A nanobody against a YdcH family protein from Brevundimonas sp.

The nanobody covers a largely helical surface of this YdcH family protein, where exposed leucines and a tyrosine lie beside a run of basic side chains. Every structure and every outcome here is computed, with nothing measured at the bench.

Target sequence (possibly one domain of the protein): NHRNVIPHGRHPGAQSTGPLDKEAQAMTIEARIRELGNRHRNLDTAIQKETTHPATDPLYLKSLKLRKLRLKEQIAGLERQSG

Starting nanobody: QVQLQESGGGSVQAGGSLKLSCAASGRTLSSYDVGWFRQAPGQDREFVATIDTDGGTHYADSVKGRFTISRDNAKNTGYLQMNSLKPEDTAVYYCAAIGVNPNDPGEGYIYWGQGTQVTVSS

Here is the predicted structure of the unmutated complex.
Amino acid sequence: NHRNVIPHGRHPGAQSTGPLDKEAQAMTIEARIRELGNRHRNLDTAIQKETTHPATDPLYLKSLKLRKLRLKEQIAGLERQSG
Amino acid sequence: QVQLQESGGGSVQAGGSLKLSCAASGRTLSSYDVGWFRQAPGQDREFVATIDTDGGTHYADSVKGRFTISRDNAKNTGYLQMNSLKPEDTAVYYCAAIGVNPNDPGEGYIYWGQGTQVTVSS
Repeated sequence: NHRNVIPHGRHPGAQSTGPLDKEAQAMTIEARIRELGNRHRNLDTAIQKETTHPATDPLYLKSLKLRKLRLKEQIAGLERQSG
Repeated sequence: QVQLQESGGGSVQAGGSLKLSCAASGRTLSSYDVGWFRQAPGQDREFVATIDTDGGTHYADSVKGRFTISRDNAKNTGYLQMNSLKPEDTAVYYCAAIGVNPNDPGEGYIYWGQGTQVTVSS
């Protein structure tokens, strides 16, 4: 039983009395948006590379584009939640 | 590096259902998107459905609402539940593992299974 796991690093702003869950949740959402954005950029680069390659399997390229679309939708959804 | 084996294909009357399985070995599926594709006689292989590593799904318009893709990473297996089957769904169905992991730079591979036949009689 983890009875009272209290994070160290409580800061000098003695006003951190609000729910740590909200601040931690906001940081988690922002980190997730950043991670998904990185994946989206890497995928965009991969799509550009495959688009210019004459031997590219068109089904692979389609799969990358579909995943890129889903990433964009996920990011937009998270941005709406954080706003 | 990843080997895929489909199963669950067969013959069924129109309106029927089948559930396909895609068992992976060699490497875990958890870092790959899983896709299902199909090829009817005389046609190119076409996209059916994908499920990404986070569980997001996408379907071809022709199967939307009738097919459901899923995955069970603990069993290293992907699935395609096919309901309300039509003769037009007759094809060899292929499972695919789609490498999109940025920790594997240059991973531009799509790994294919051997295929399983689905035949839908009118």

Numbering is sequential along each chain, without an antibody scheme. At the outset, the binder's framework residues F37, R45 and W112 gather around target L59, while F47 lies against target K62 and L66. CDR1 and CDR2 present aspartates to the target's arginines, and CDR3 covers target Y60 and S63. The starting design is our current lead until another displaces it.

Step 1. D52T replaces a CDR2 aspartate that rests against target R67 and forms salt bridges with it and R70. For this variant, the predicted strength of binding shrinks sharply. No reliable pose emerges. Threonine gives up the charge and is probably too short to offer those arginines much in exchange.

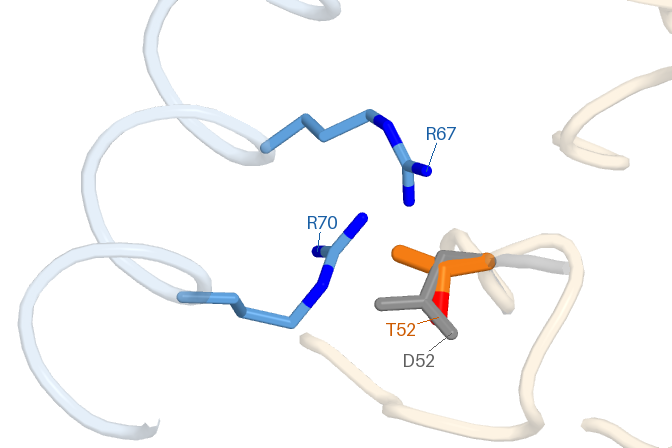
D52T overlaid on the earlier pose, with the old side chain gray, the new one orange and target R67 and R70 blue. The close-ups each come from a single predicted structure, whose polar contacts are dashed; only those that persist from model to model count as bonds in the text.

Step 2. Y109F removes the hydroxyl from a CDR3 tyrosine that only grazes target Y60. The binder is predicted to be far looser than the current lead and cannot be placed with confidence. So slight a contact does not explain so large a loss.

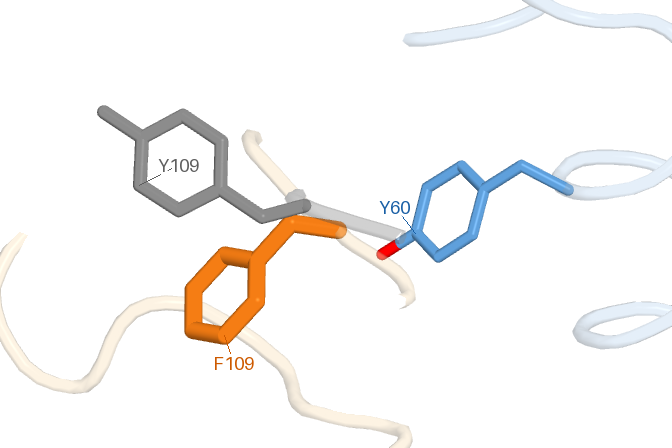
Y109F beside target Y60.

Step 3. D33E lengthens the CDR1 aspartate that lies against target R67 and pairs with its charge. When it is introduced into the current lead, predicted binding is greatly weakened and the pose becomes uncertain. The charge is unchanged, so the precise reach of the carboxylate may matter.

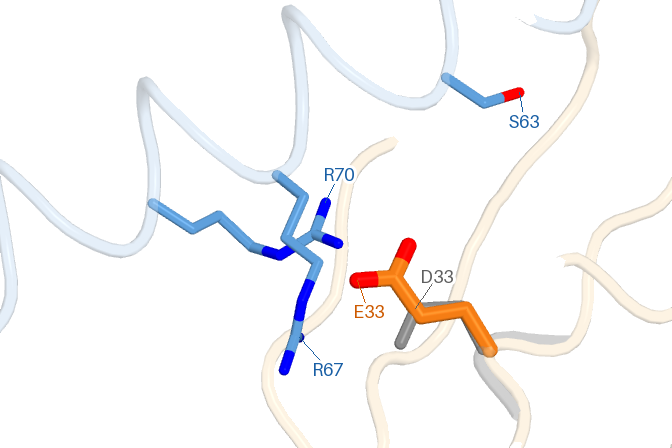
D33E overlaid on the earlier pose, near target S63, R67 and R70.

Step 4. T53Y replaces a CDR2 threonine that hydrogen-bonds to target R67. Computed binding strength falls steeply, with no dependable docking. A bulky ring probably cannot reproduce a bond made so close to the binder's backbone.

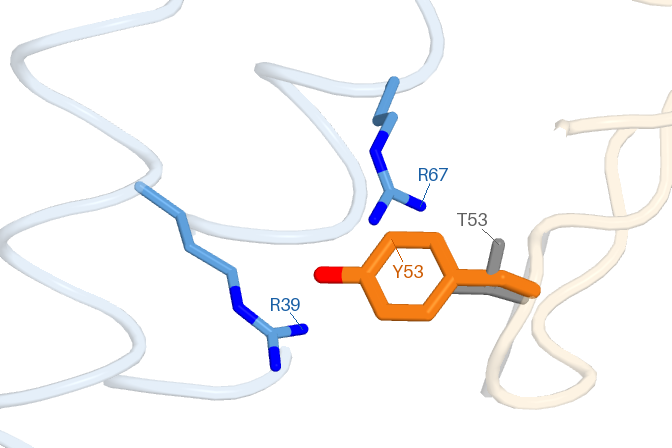
T53Y overlaid on the earlier pose, with target R39 and R67.

Step 5. D52R reverses the charge of the aspartate bridging target R67 and R70. The prediction is a much looser binder, without a settled position. Repulsion between the new arginine and the target's pair is the likely cause.

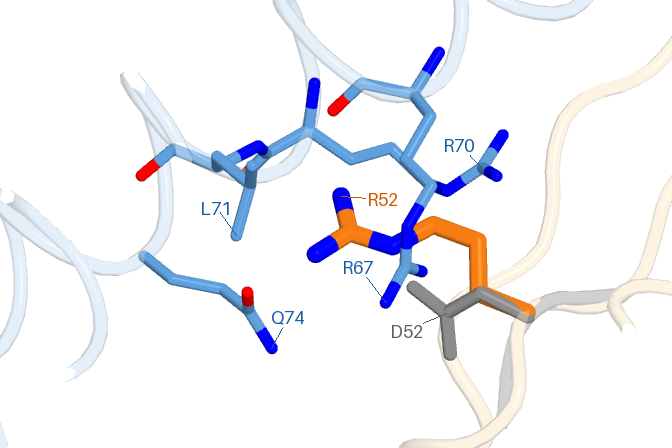
D52R overlaid on the earlier pose, among target R67, R70, L71 and Q74.

Step 6. G108Y and I110R alter CDR3 together. The glycine brushes target E50 and Y60, and the isoleucine leans on Y60. With both introduced, modelled binding is severely weakened and no trustworthy pose remains. Either the added ring or a charge at a hydrophobic contact could be responsible.

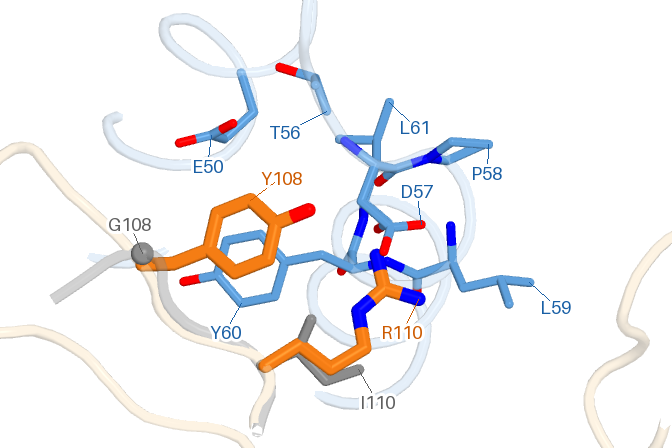
G108Y and I110R overlaid on the earlier pose, near target E50, D57, L59 and Y60.

Step 7. D33G strips away the CDR1 side chain that meets target R67 in a salt bridge. Predicted binding strength drops a long way, and the placement is unreliable. Taken with D33E, this suggests that the site needs both the charge and the length of aspartate.

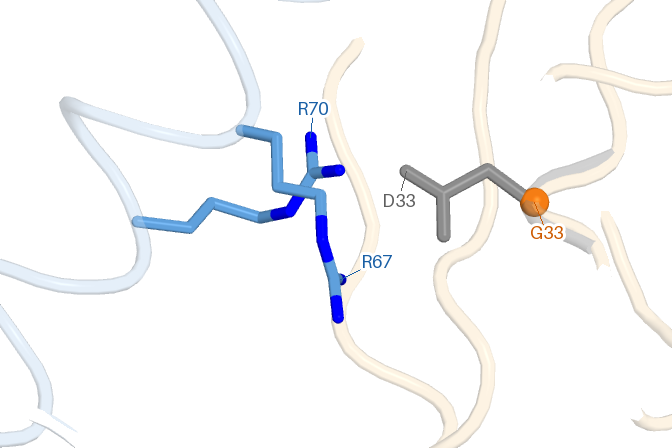
D33G overlaid on the earlier pose, facing target R67 and R70.

Step 8. D33G again removes that partner of target R67, now with E107D, which shortens a CDR3 glutamate in glancing contact with target Y60. The binder is expected to be looser than the current lead. The loss is smaller than with D33G alone, but neither variant docks convincingly, so I would not read much into that.

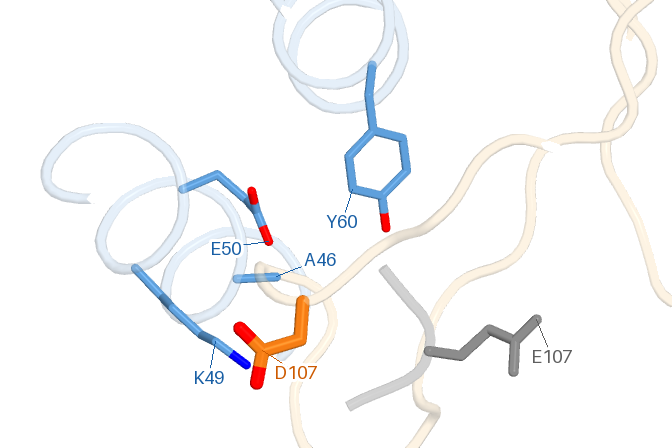
E107D overlaid on the earlier pose, near target A46, K49, E50 and Y60.

Step 9. D54G removes a CDR2 aspartate paired with target R32 and R39, while I98R replaces a CDR3 isoleucine resting on target Y60 and S63. Together they weaken predicted binding drastically, leaving the pose unresolved. Lost salt bridges and a partly buried charge are both plausible causes, and we cannot separate them.

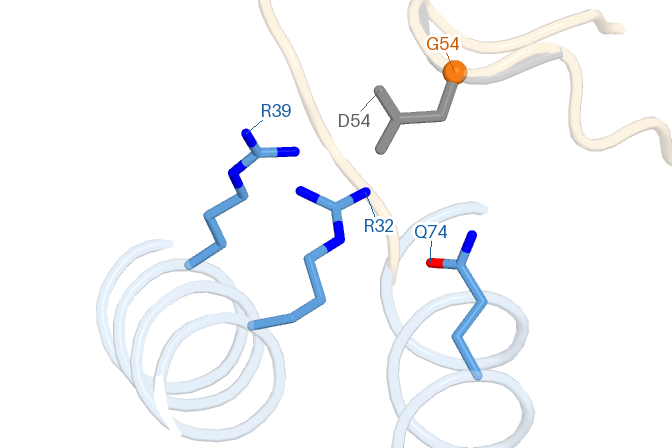
D54G overlaid on the earlier pose, with target R32, R39 and Q74.

Step 10. G56I adds a branched side chain to a CDR2 glycine at the edge of target R70. Computed binding strength shrinks greatly, and no credible pose is found. The contacts offer little explanation, though the loop may need glycine's backbone freedom.

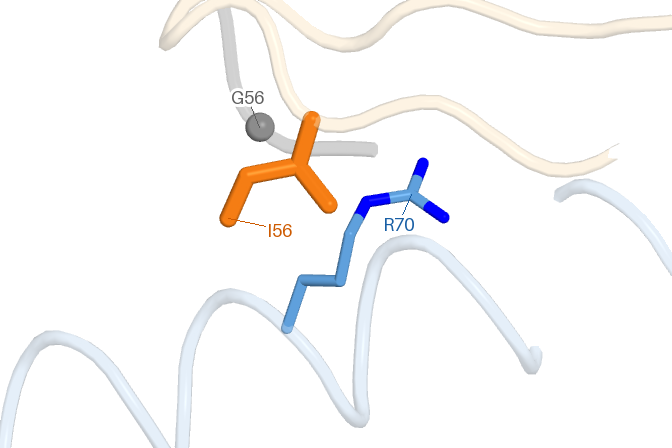
G56I next to target R70.

Step 11. P102Y and I110M change a CDR3 proline that skims target N42 and the isoleucine lying against target Y60. The binder is predicted to be tighter, and it becomes the current lead with both replacements. Y102 contacts target R39, L43 and R67, with hydrogen bonds involving N42 and R67, while M110 spans target L59 and Y60. Binder P105 settles against target N42 and L43. Binder D54 trades target R39 for a hydrogen bond to Q74, and binder G99 loses its backbone bond to target Y60. Broader hydrophobic coverage probably helps, but neither replacement can claim the gain alone.

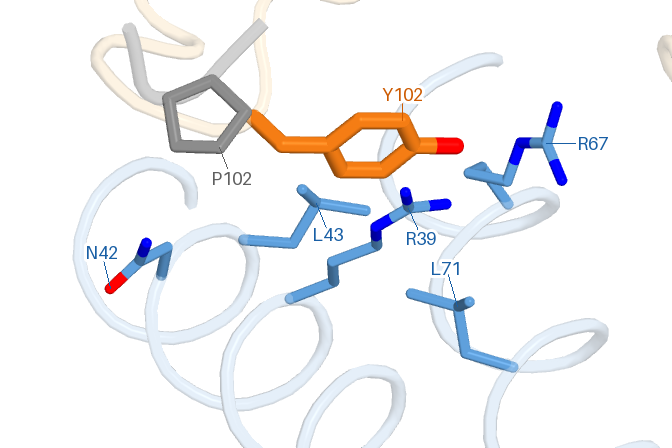
P102Y among target R39, N42, L43, R67 and L71.

Step 12. Y109R replaces the CDR3 tyrosine that has only marginal contact with target Y60. When it is introduced, predicted binding is improved, and R109 is carried into the current lead. The arginine forms a salt bridge with target E50. Binder Y102 exchanges target R39 and N42 for A46 and L64, displacing binder V100 from the latter, and binder D33 lies closer against target R67. The new charge pair is the likeliest reason, since neither tyrosine nor phenylalanine could supply it.

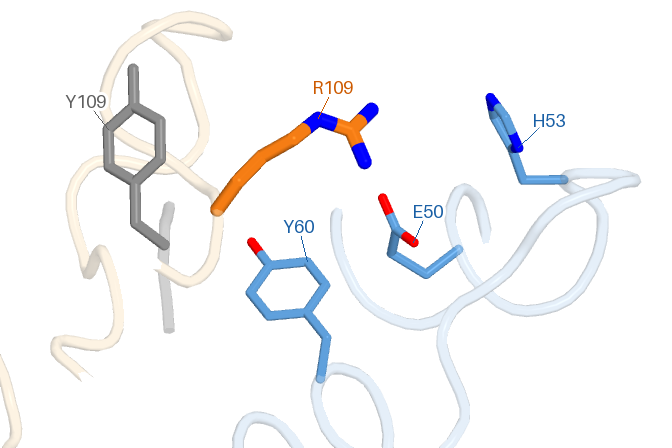
Y109R with target E50, H53 and Y60.

Step 13. D52Q neutralizes the aspartate paired with target R67 and R70, and I98L reshapes the side chain on target Y60 and S63. The predicted strength of binding falls sharply. The whole pose shifts, leaving Q52 just within reach of target K62 and L98 against target L59, K62, S63 and L66. Binder H58 loses target L66, and Y102 loses target L43. Either replacement might have dislodged the binder.

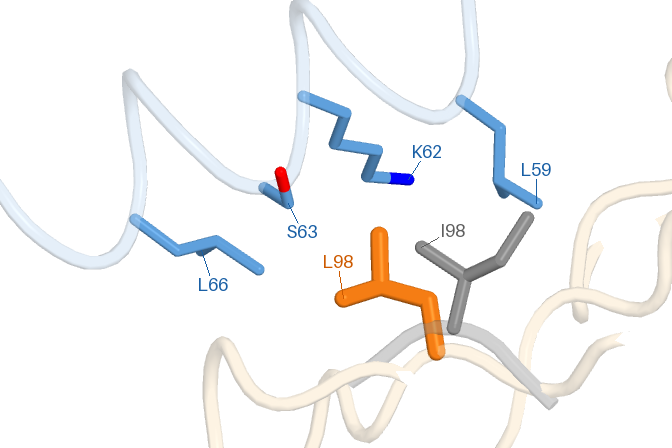
I98L in the new pose, with the old binder overlaid, beside target L59, K62, S63 and L66.

Step 14. G108Y now comes alone, at a glycine with no consistent target contact in the current lead. The binder is computed to be far looser. The ring does reach target A46 and Y60, and binder G99 and R109 gain backbone hydrogen bonds to Y60. However, R109 loses its salt bridge to target E50, and binder Y102 leaves A46. The added bulk seems to displace more useful contacts than it makes.

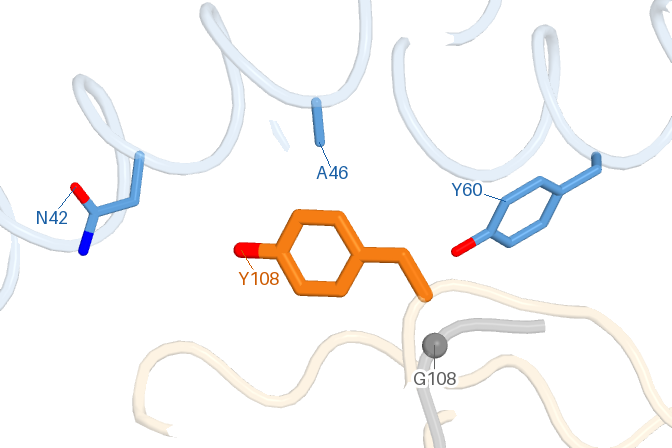
G108Y near target N42, A46 and Y60.

Step 15. Y102P restores proline where tyrosine covers target L43, A46 and L64, and N103S shortens a CDR3 neighbor that grazes target N42. With both introduced, predicted binding is essentially unchanged, and the current lead stays. P102 keeps only A46, and S103 makes no lasting contact. Binder V100 takes over target L64 and G99 regains its bond to target Y60, which may compensate.

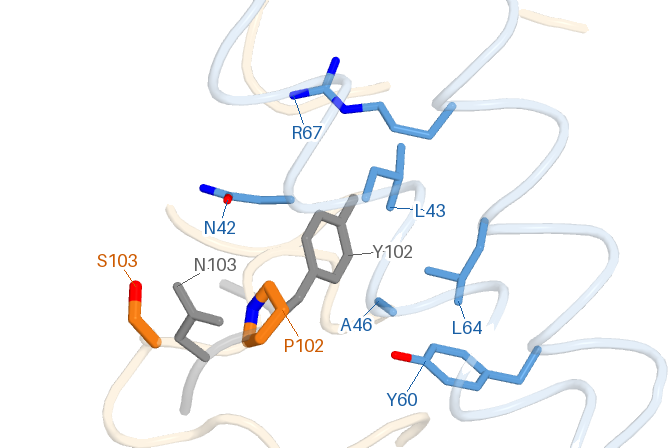
Y102P and N103S with target N42, L43, A46 and L64.

Step 16. Y102P alone removes the same ring from target L43, A46 and L64. Predicted binding strength holds at about the same level, so the current lead keeps its tyrosine. Proline touches target N42 and A46, and binder V100 and G99 fill in as before. The ring appears dispensable, which points toward I110M as the useful half of step 11, although R109 has arrived since then.

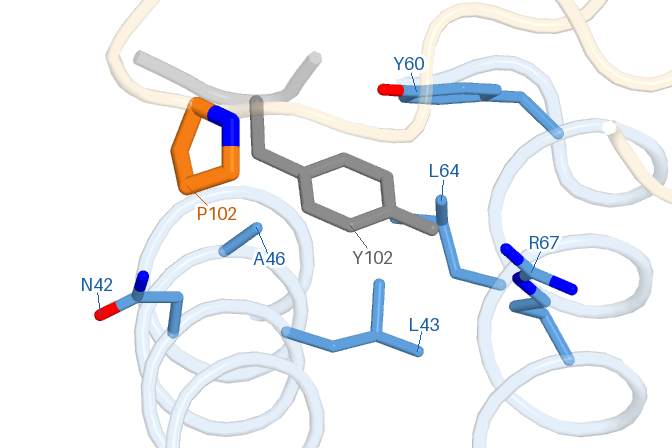
Y102P with target N42, L43, A46 and L64.

Step 17. D52Y puts an aromatic ring in place of the aspartate bridging target R67 and R70. The binder is predicted to be tighter and becomes the current lead. Y52 lies along target L66, R67 and R70 and hydrogen-bonds to the backbone of L66. Binder D54 picks up the salt bridge to R70, while D33 loses some packing against R67 but keeps its charge pair. Tyrosine probably repays the lost charge with surface contact that threonine and glutamine cannot offer, and without arginine's repulsion, though those were tried in other sequence contexts.

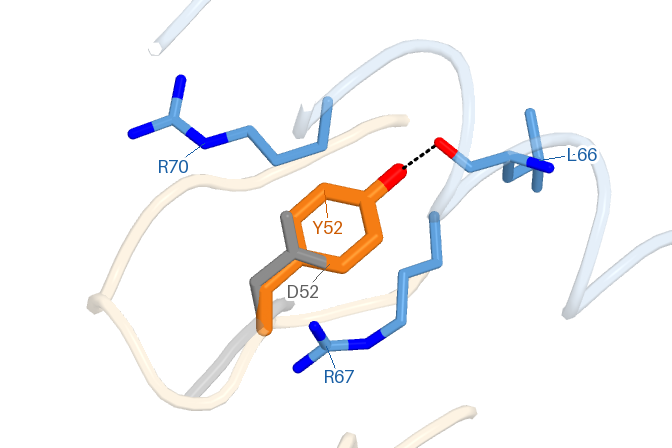
D52Y against target L66, R67 and R70.

The best design overall carries D52Y, P102Y, Y109R and I110M. It is predicted to bind far better than the starting nanobody, with moderate confidence in the modelled interface.

Final sequence: QVQLQESGGGSVQAGGSLKLSCAASGRTLSSYDVGWFRQAPGQDREFVATIYTDGGTHYADSVKGRFTISRDNAKNTGYLQMNSLKPEDTAVYYCAAIGVNYNDPGEGRMYWGQGTQVTVSS

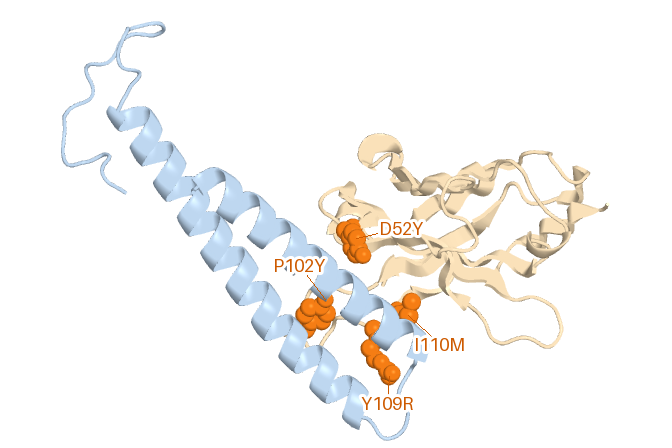
The final complex, with the target pale blue, the binder pale orange and the side chains that differ from the start as orange spheres.

For this target, the predictions favor hydrophobic cover over L59, Y60 and L66. The binder supplies it through framework F37, R45, F47 and W112, together with H58, I98 and a methionine at 110. The target's R67 and R70 are best met by short polar side chains, binder D33, T53 and D54, alongside a tyrosine at 52 that lies against both arginines. Target E50 favors a long, positive partner at binder position 109, while position 102 accepts either tyrosine or proline.

The predictions argue against lengthening or removing binder D33, placing threonine or arginine at 52, and adding bulk at 53 or at glycines 56 and 108. Arginine at 98 or 110 is also suspect, though each was tried only alongside another replacement.